An arginine on a surface helix of dimethylargininase, an enzyme from Gamasina mites, lay at the heart of the site covered by this 68-residue minibinder. A second arginine sat one turn away, with an acidic stretch on one side and a proline-rich stretch on the other.

Target: MAFGKTTHAIVCRVPESYCKLTSIVTGTQSTEQAKREHSAYCSVLRDLNIDVIELPSDELSPECPFVNDLAVVTNGTAFICKPASRQRLKEVELIRKTIEREIGIRIEEVEDPTATIEGGDVLFTGDEFFVGISPRTNEAGARALARVFPEFPTIPIKVMCKEPMKSVISMAGPGIICVSNSKEAQLMKREIEREATRQYQTVTVHDDRAANCLYANKTLIHRSEFPQSKLEFVRKIDFPRIELPLTHLSPVNVGLTSLSIMIEKPKCF

Starting binder: MSEEEKKTKEEIKKEFLEIYKKTKDKYMKKRFKEFKWLMKDFGEKGLSFKKFKRYARKFIKFLREEVK

The binder laid its second and third helices, and the loop between them, around that central arginine, the target's R147. Every structure and binding outcome here was computed, with no experimental measurement behind it.

## Variant 1: W37->F

The binder's W37, in helix 2, rested against target residues A142, R143, T154 and P156. The predicted verdict on W37->F was destabilizing for binding. The variant had no reliable bound pose, perhaps because the smaller ring could not span the gap between the target's helix and strand.

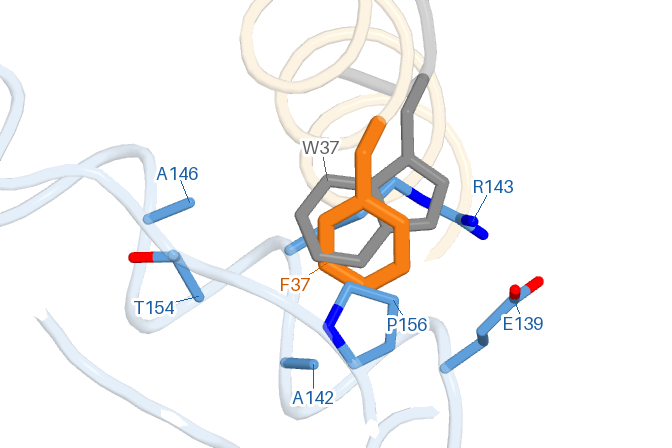
W37->F on the earlier pose near target R143, T154 and P156, with the old side chain gray, the new one orange and target residues blue. These views use one predicted model apiece and draw its polar contacts as dashes; the text follows the consensus of the predictions, so the two can differ.

## Variant 2: L38->E

Next along helix 2, L38 leaned on the target's R147. If L38->E went ahead, the prediction ran, the running best would remain the better binder. No convincing complex emerged. Glutamate can pair with arginine, but leucine probably suited the greasy stem of that side chain, where a charge would be costly to bury.

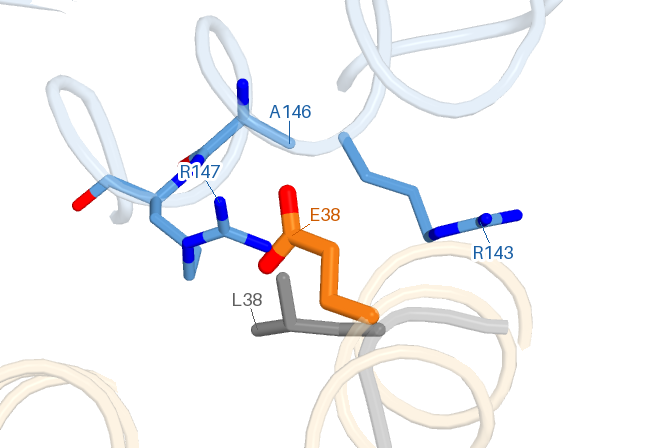
L38->E on the earlier pose, beside target R143, A146 and R147.

## Variant 3: E34->R and L47->R

In helix 2, E34 touched target P153 and T154 and hydrogen-bonded to the T154 backbone, while the binder's loop residue L47 lay against target R147. Given E34->R and L47->R, the binder was expected to bind worse. Its placement became uncertain. Extra positive charge near the target's arginines may have hurt, as may the loss of the backbone bond, but the mutations were not tested separately.

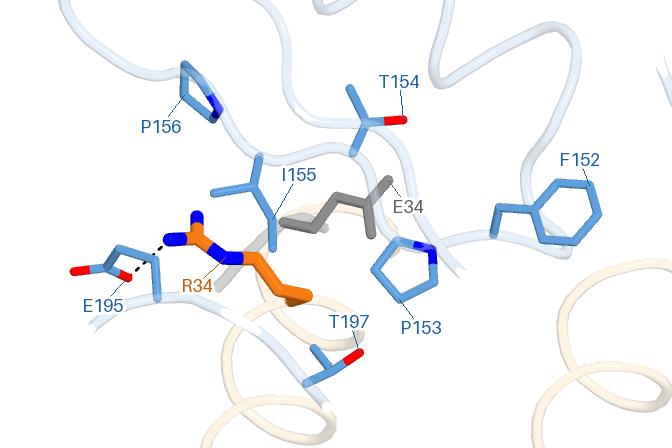
E34->R beside target P153, T154 and E195.

## Variant 4: L47->Q and K51->R

This variant paired L47->Q, at the loop's contact with target R147, with K51->R in helix 3, where lysine rested on target E111. Predicted binding came out about equal to the running best, so neither was kept.

The binder's R51 formed salt bridges with target E108 and E111, while Q47 only grazed target E111 and R147. Binder residues K30 and L38 also picked up backbone hydrogen bonds. Looser packing at position 47 may have offset these gains.

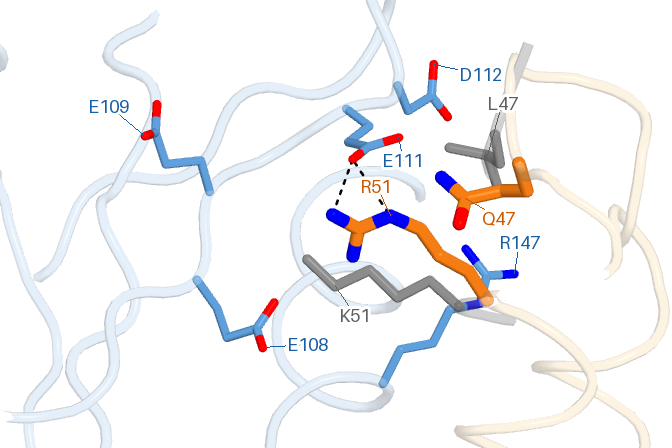
L47->Q and K51->R among target E108, E111 and R147.

## Variant 5: E34->H

A single mutation replaced the glutamate that bonded to the target's T154 backbone. Adding E34->H was predicted to make binding weaker, and no dependable pose was found. An exposed backbone NH pairs well with a carboxylate, and histidine probably could not reproduce that arrangement.

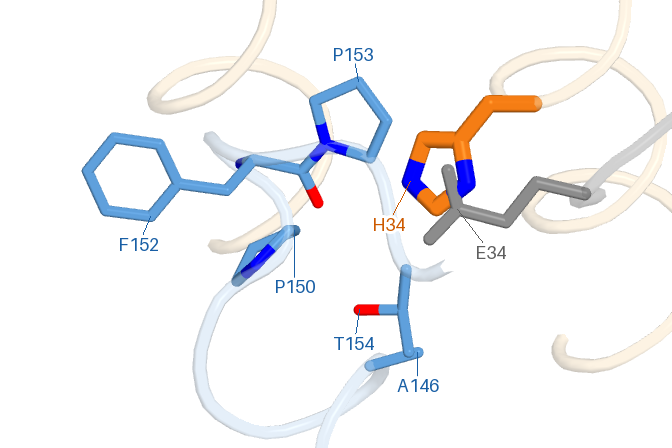
E34->H near target F152, P153 and T154.

## Variant 6: L38->K and F52->M

L38->K altered the leucine lying against target R147, and F52->M changed a helix 3 residue with no lasting target contact. The model's output for the pair was impaired binding, without a clear docking position. Lysine could have been repelled by the target's arginines, or losing phenylalanine could have loosened the binder's own fold.

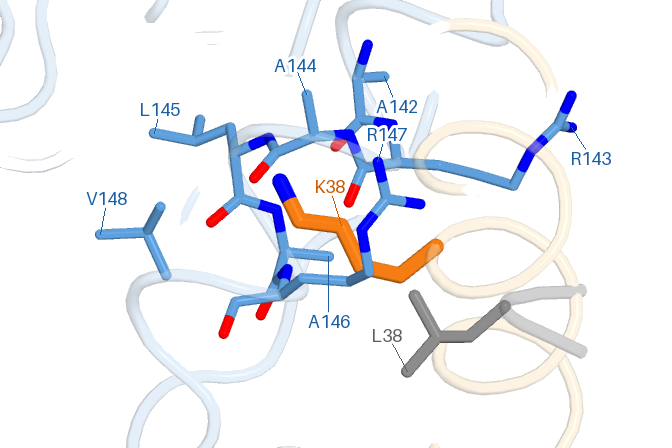
L38->K on the earlier pose, facing target R143, A146 and R147.

## Variant 7: E34->Y

E34->Y put an aromatic ring where glutamate had met target P153 and T154. The computed verdict was that it destabilized binding. The binder could not be placed with confidence, and a plausible reading was that tyrosine made a poor substitute in the backbone hydrogen bond.

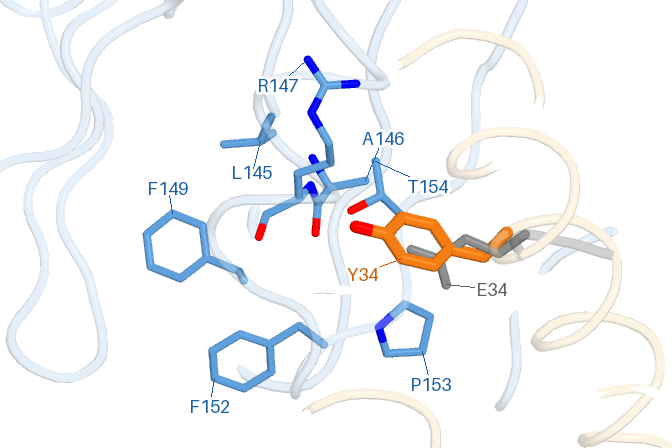
E34->Y on the earlier pose, near target A146, P153 and T154.

## Variant 8: E34->S and Y55->K

E34->S shortened the side chain that reached target T154. Y55->K removed a helix 3 tyrosine that hydrogen-bonded to target E108 and lay against R147. With both in place, the running best was still expected to be the better binder. No trustworthy pose resulted. Serine may have fallen short of the backbone, and lysine may have been unwelcome beside an arginine, but the blame could not be divided.

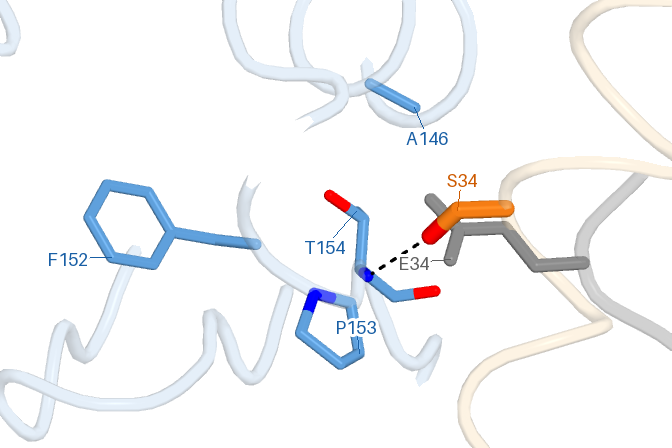
E34->S beside target F152, P153 and T154.

## Variant 9: E34->M

Methionine is flexible and roughly as long as the glutamate that contacted target P153 and T154, but it is nonpolar. Given E34->M, the binder was predicted to bind worse. Its pose was again unresolved, suggesting that reach alone was not enough and that the carboxylate mattered.

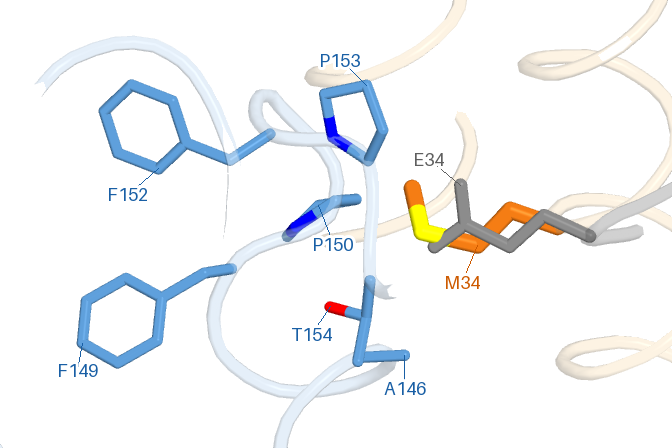
E34->M near target A146, P153 and T154.

## Variant 10: K51->S

K51->S trimmed the helix 3 lysine that rested on target E111. The model's output was improved binding, and this variant became the running best.

The new serine hydrogen-bonded to target E111, and the binder's L38 gained contact with target A146. A short polar side chain may have held the glutamate with less loss of freedom than a long, mobile one. Positive charge seemed unnecessary here, consistent with the unchanged outcome when R51 accompanied Q47.

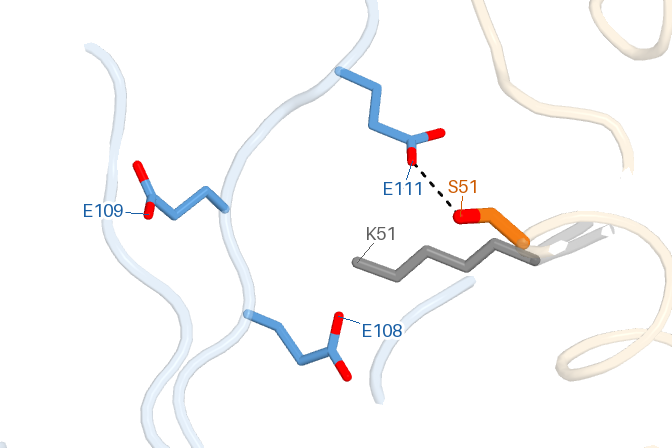
K51->S beside target E108, E109 and E111.

## Variant 11: L38->E

With S51 in the binder, L38 sat against target R143 and A146, and L38->E was tried in this setting. Predicted binding came out far weaker than for the running best, with no settled pose. As before, the likely problem was an acid in a spot suited to nonpolar packing.

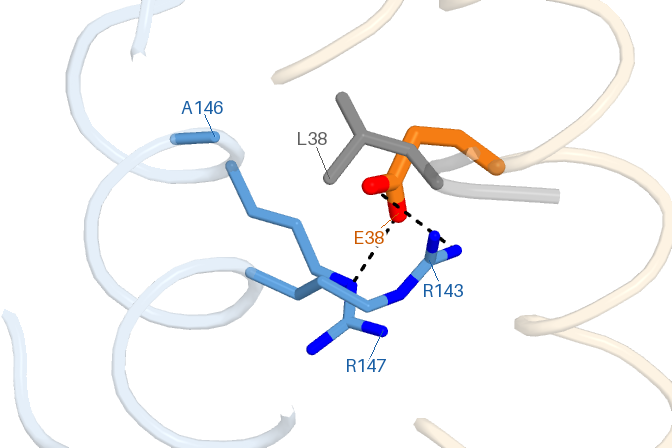
L38->E facing target R143, A146 and R147.

## Variant 12: Y27->L and L47->W

In helix 2, Y27 covered target P153 and T197, while the loop's L47 now touched target E111 and R147. Adding Y27->L and L47->W was expected to make binding much weaker. The modelled complex was too uncertain to interpret. Aromatic rings pack well on proline, so losing tyrosine may have been costly, or tryptophan may have crowded the loop.

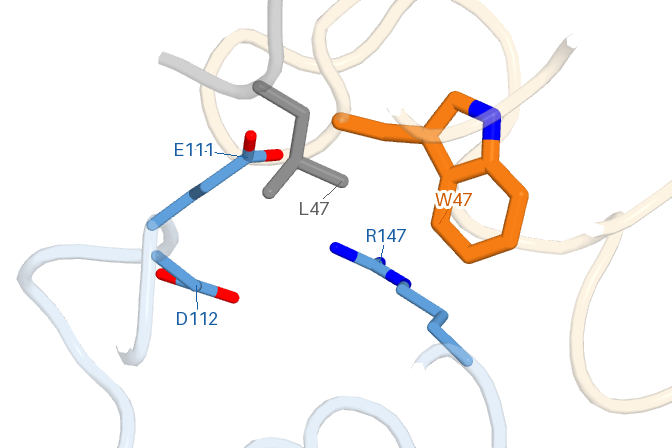
L47->W near target E111, D112 and R147.

## Variant 13: F49->L and K58->R

Both mutations fell in helix 3, where F49 had no consistent target contact and K58 lay on target P150, near the like charge of R106. The predicted verdict on F49->L with K58->R was stabilizing for binding, and both joined S51 in the running best.

The binder's R58 kept the same neighbors and added a hydrogen bond to the target's V148 backbone, while L49 stayed out of the interface. Elsewhere, binder K26 bonded to the backbone of target R194 and A196, binder W37 shifted from target A142 to A146, and binder L38 lost touch with target R143 and A146. Arginine's ability to reach a backbone carbonyl offered one explanation, though an indirect effect of L49 remained possible.

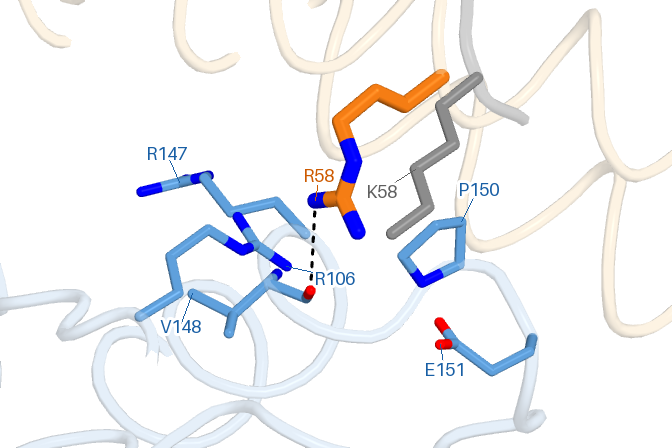
K58->R among target R106, V148 and P150.

## Variant 14: R31->Y and E34->Y

In helix 2, R31 and E34 both touched target P153 and bonded to the backbone of target P150 and T154, respectively. Were R31->Y and E34->Y to go ahead, the running best was predicted to be the better binder by far. The variant found no credible pose, probably because it had given up side chains that gripped the target's backbone.

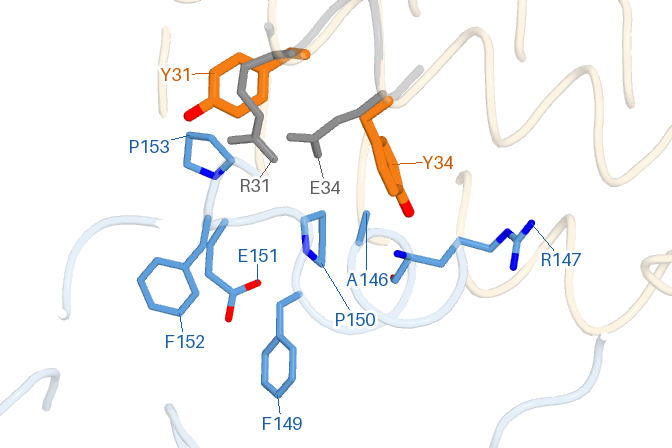
R31->Y and E34->Y near target P150, E151 and P153.

## Variant 15: G46->K and L47->I

In the binder's loop, G46 made no regular contact with the target, and L47 by now only brushed target E111. Given G46->K and L47->I, the binder was predicted to bind far better, and both were carried forward.

K46 settled against target D112, despite the nearby positive charge of R143, and I47 packed against target E111. The backbone of binder S48 also gained a hydrogen bond to that glutamate. Binder K45 no longer sat close to target R143, although binder D41 came near the like-charged target D112. Replacing flexible glycine and adding a beta-branched residue may together have shaped the loop to fit the acidic stretch.

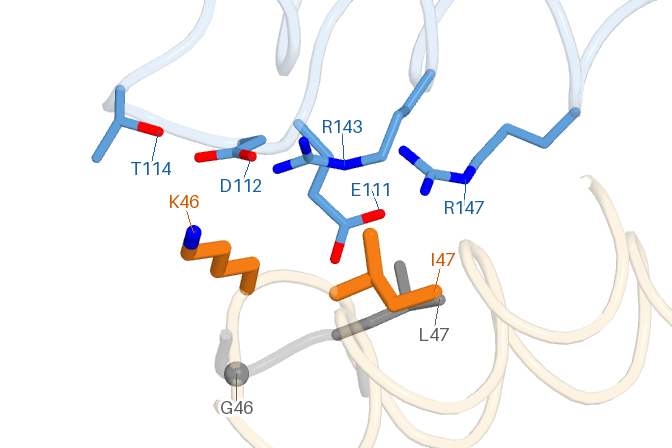
G46->K and L47->I beside target E111, D112 and R143.

## Variant 16: D41->R

In helix 2, D41 lay close to target D112 and formed salt bridges with target R143 and R147. The model's output for D41->R was severely impaired binding. No reliable pose remained, most likely because reversing the charge turned attraction to the arginines into repulsion.

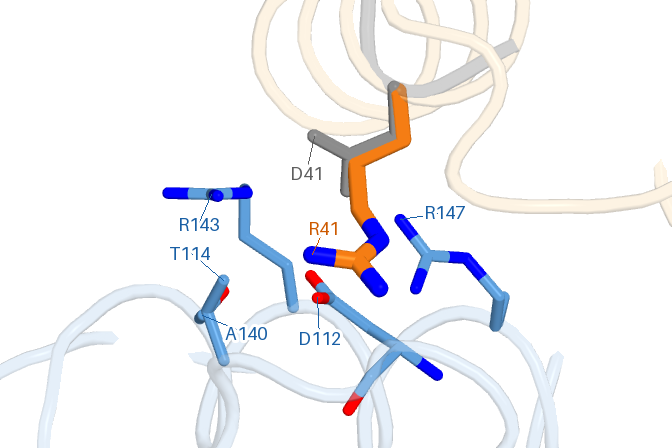
D41->R on the earlier pose, near target D112, R143 and R147.

## What the predictions favored

The best design overall was variant 15, which carried G46->K, L47->I, F49->L, K51->S and K58->R and was predicted to bind far better than the start.

Final binder: MSEEEKKTKEEIKKEFLEIYKKTKDKYMKKRFKEFKWLMKDFGEKKISLKSFKRYARRFIKFLREEVK

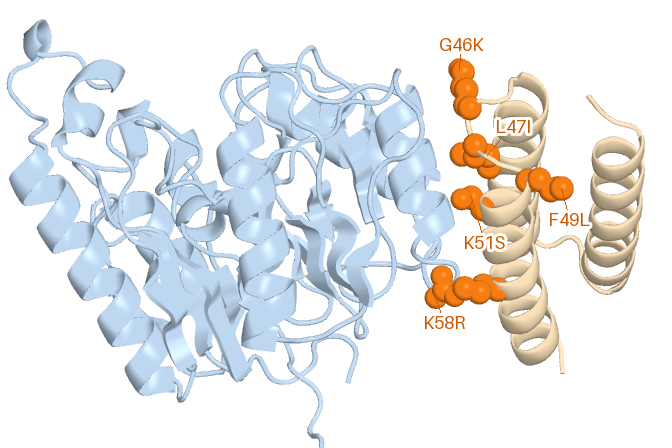
The final complex, with the target pale blue, the binder pale orange and the mutated side chains shown as orange spheres.

The predictions favored keeping helix 2 as the anchor. That meant glutamate at 34 for the target's T154 backbone, tryptophan at 37 across target R143, A146 and P156, nonpolar leucine at 38, and an acid at 41 facing target R143 and R147. The binder's Y27, R31 and Y55 also looked worth keeping, though each was changed only alongside another residue. Its F59 and F62, which covered target P150, went untested.

Predicted gains came from the loop and helix 3. A small hydrogen-bonding residue at 51 suited target E111, and lysine at 46 with isoleucine at 47 suited target D112 and E111. Arginine at 58, introduced with leucine at 49, reached the target's V148 backbone. The changes to avoid were replacing the glutamate at 34, shrinking the ring at 37, putting a charge at 38 and making position 41 positive.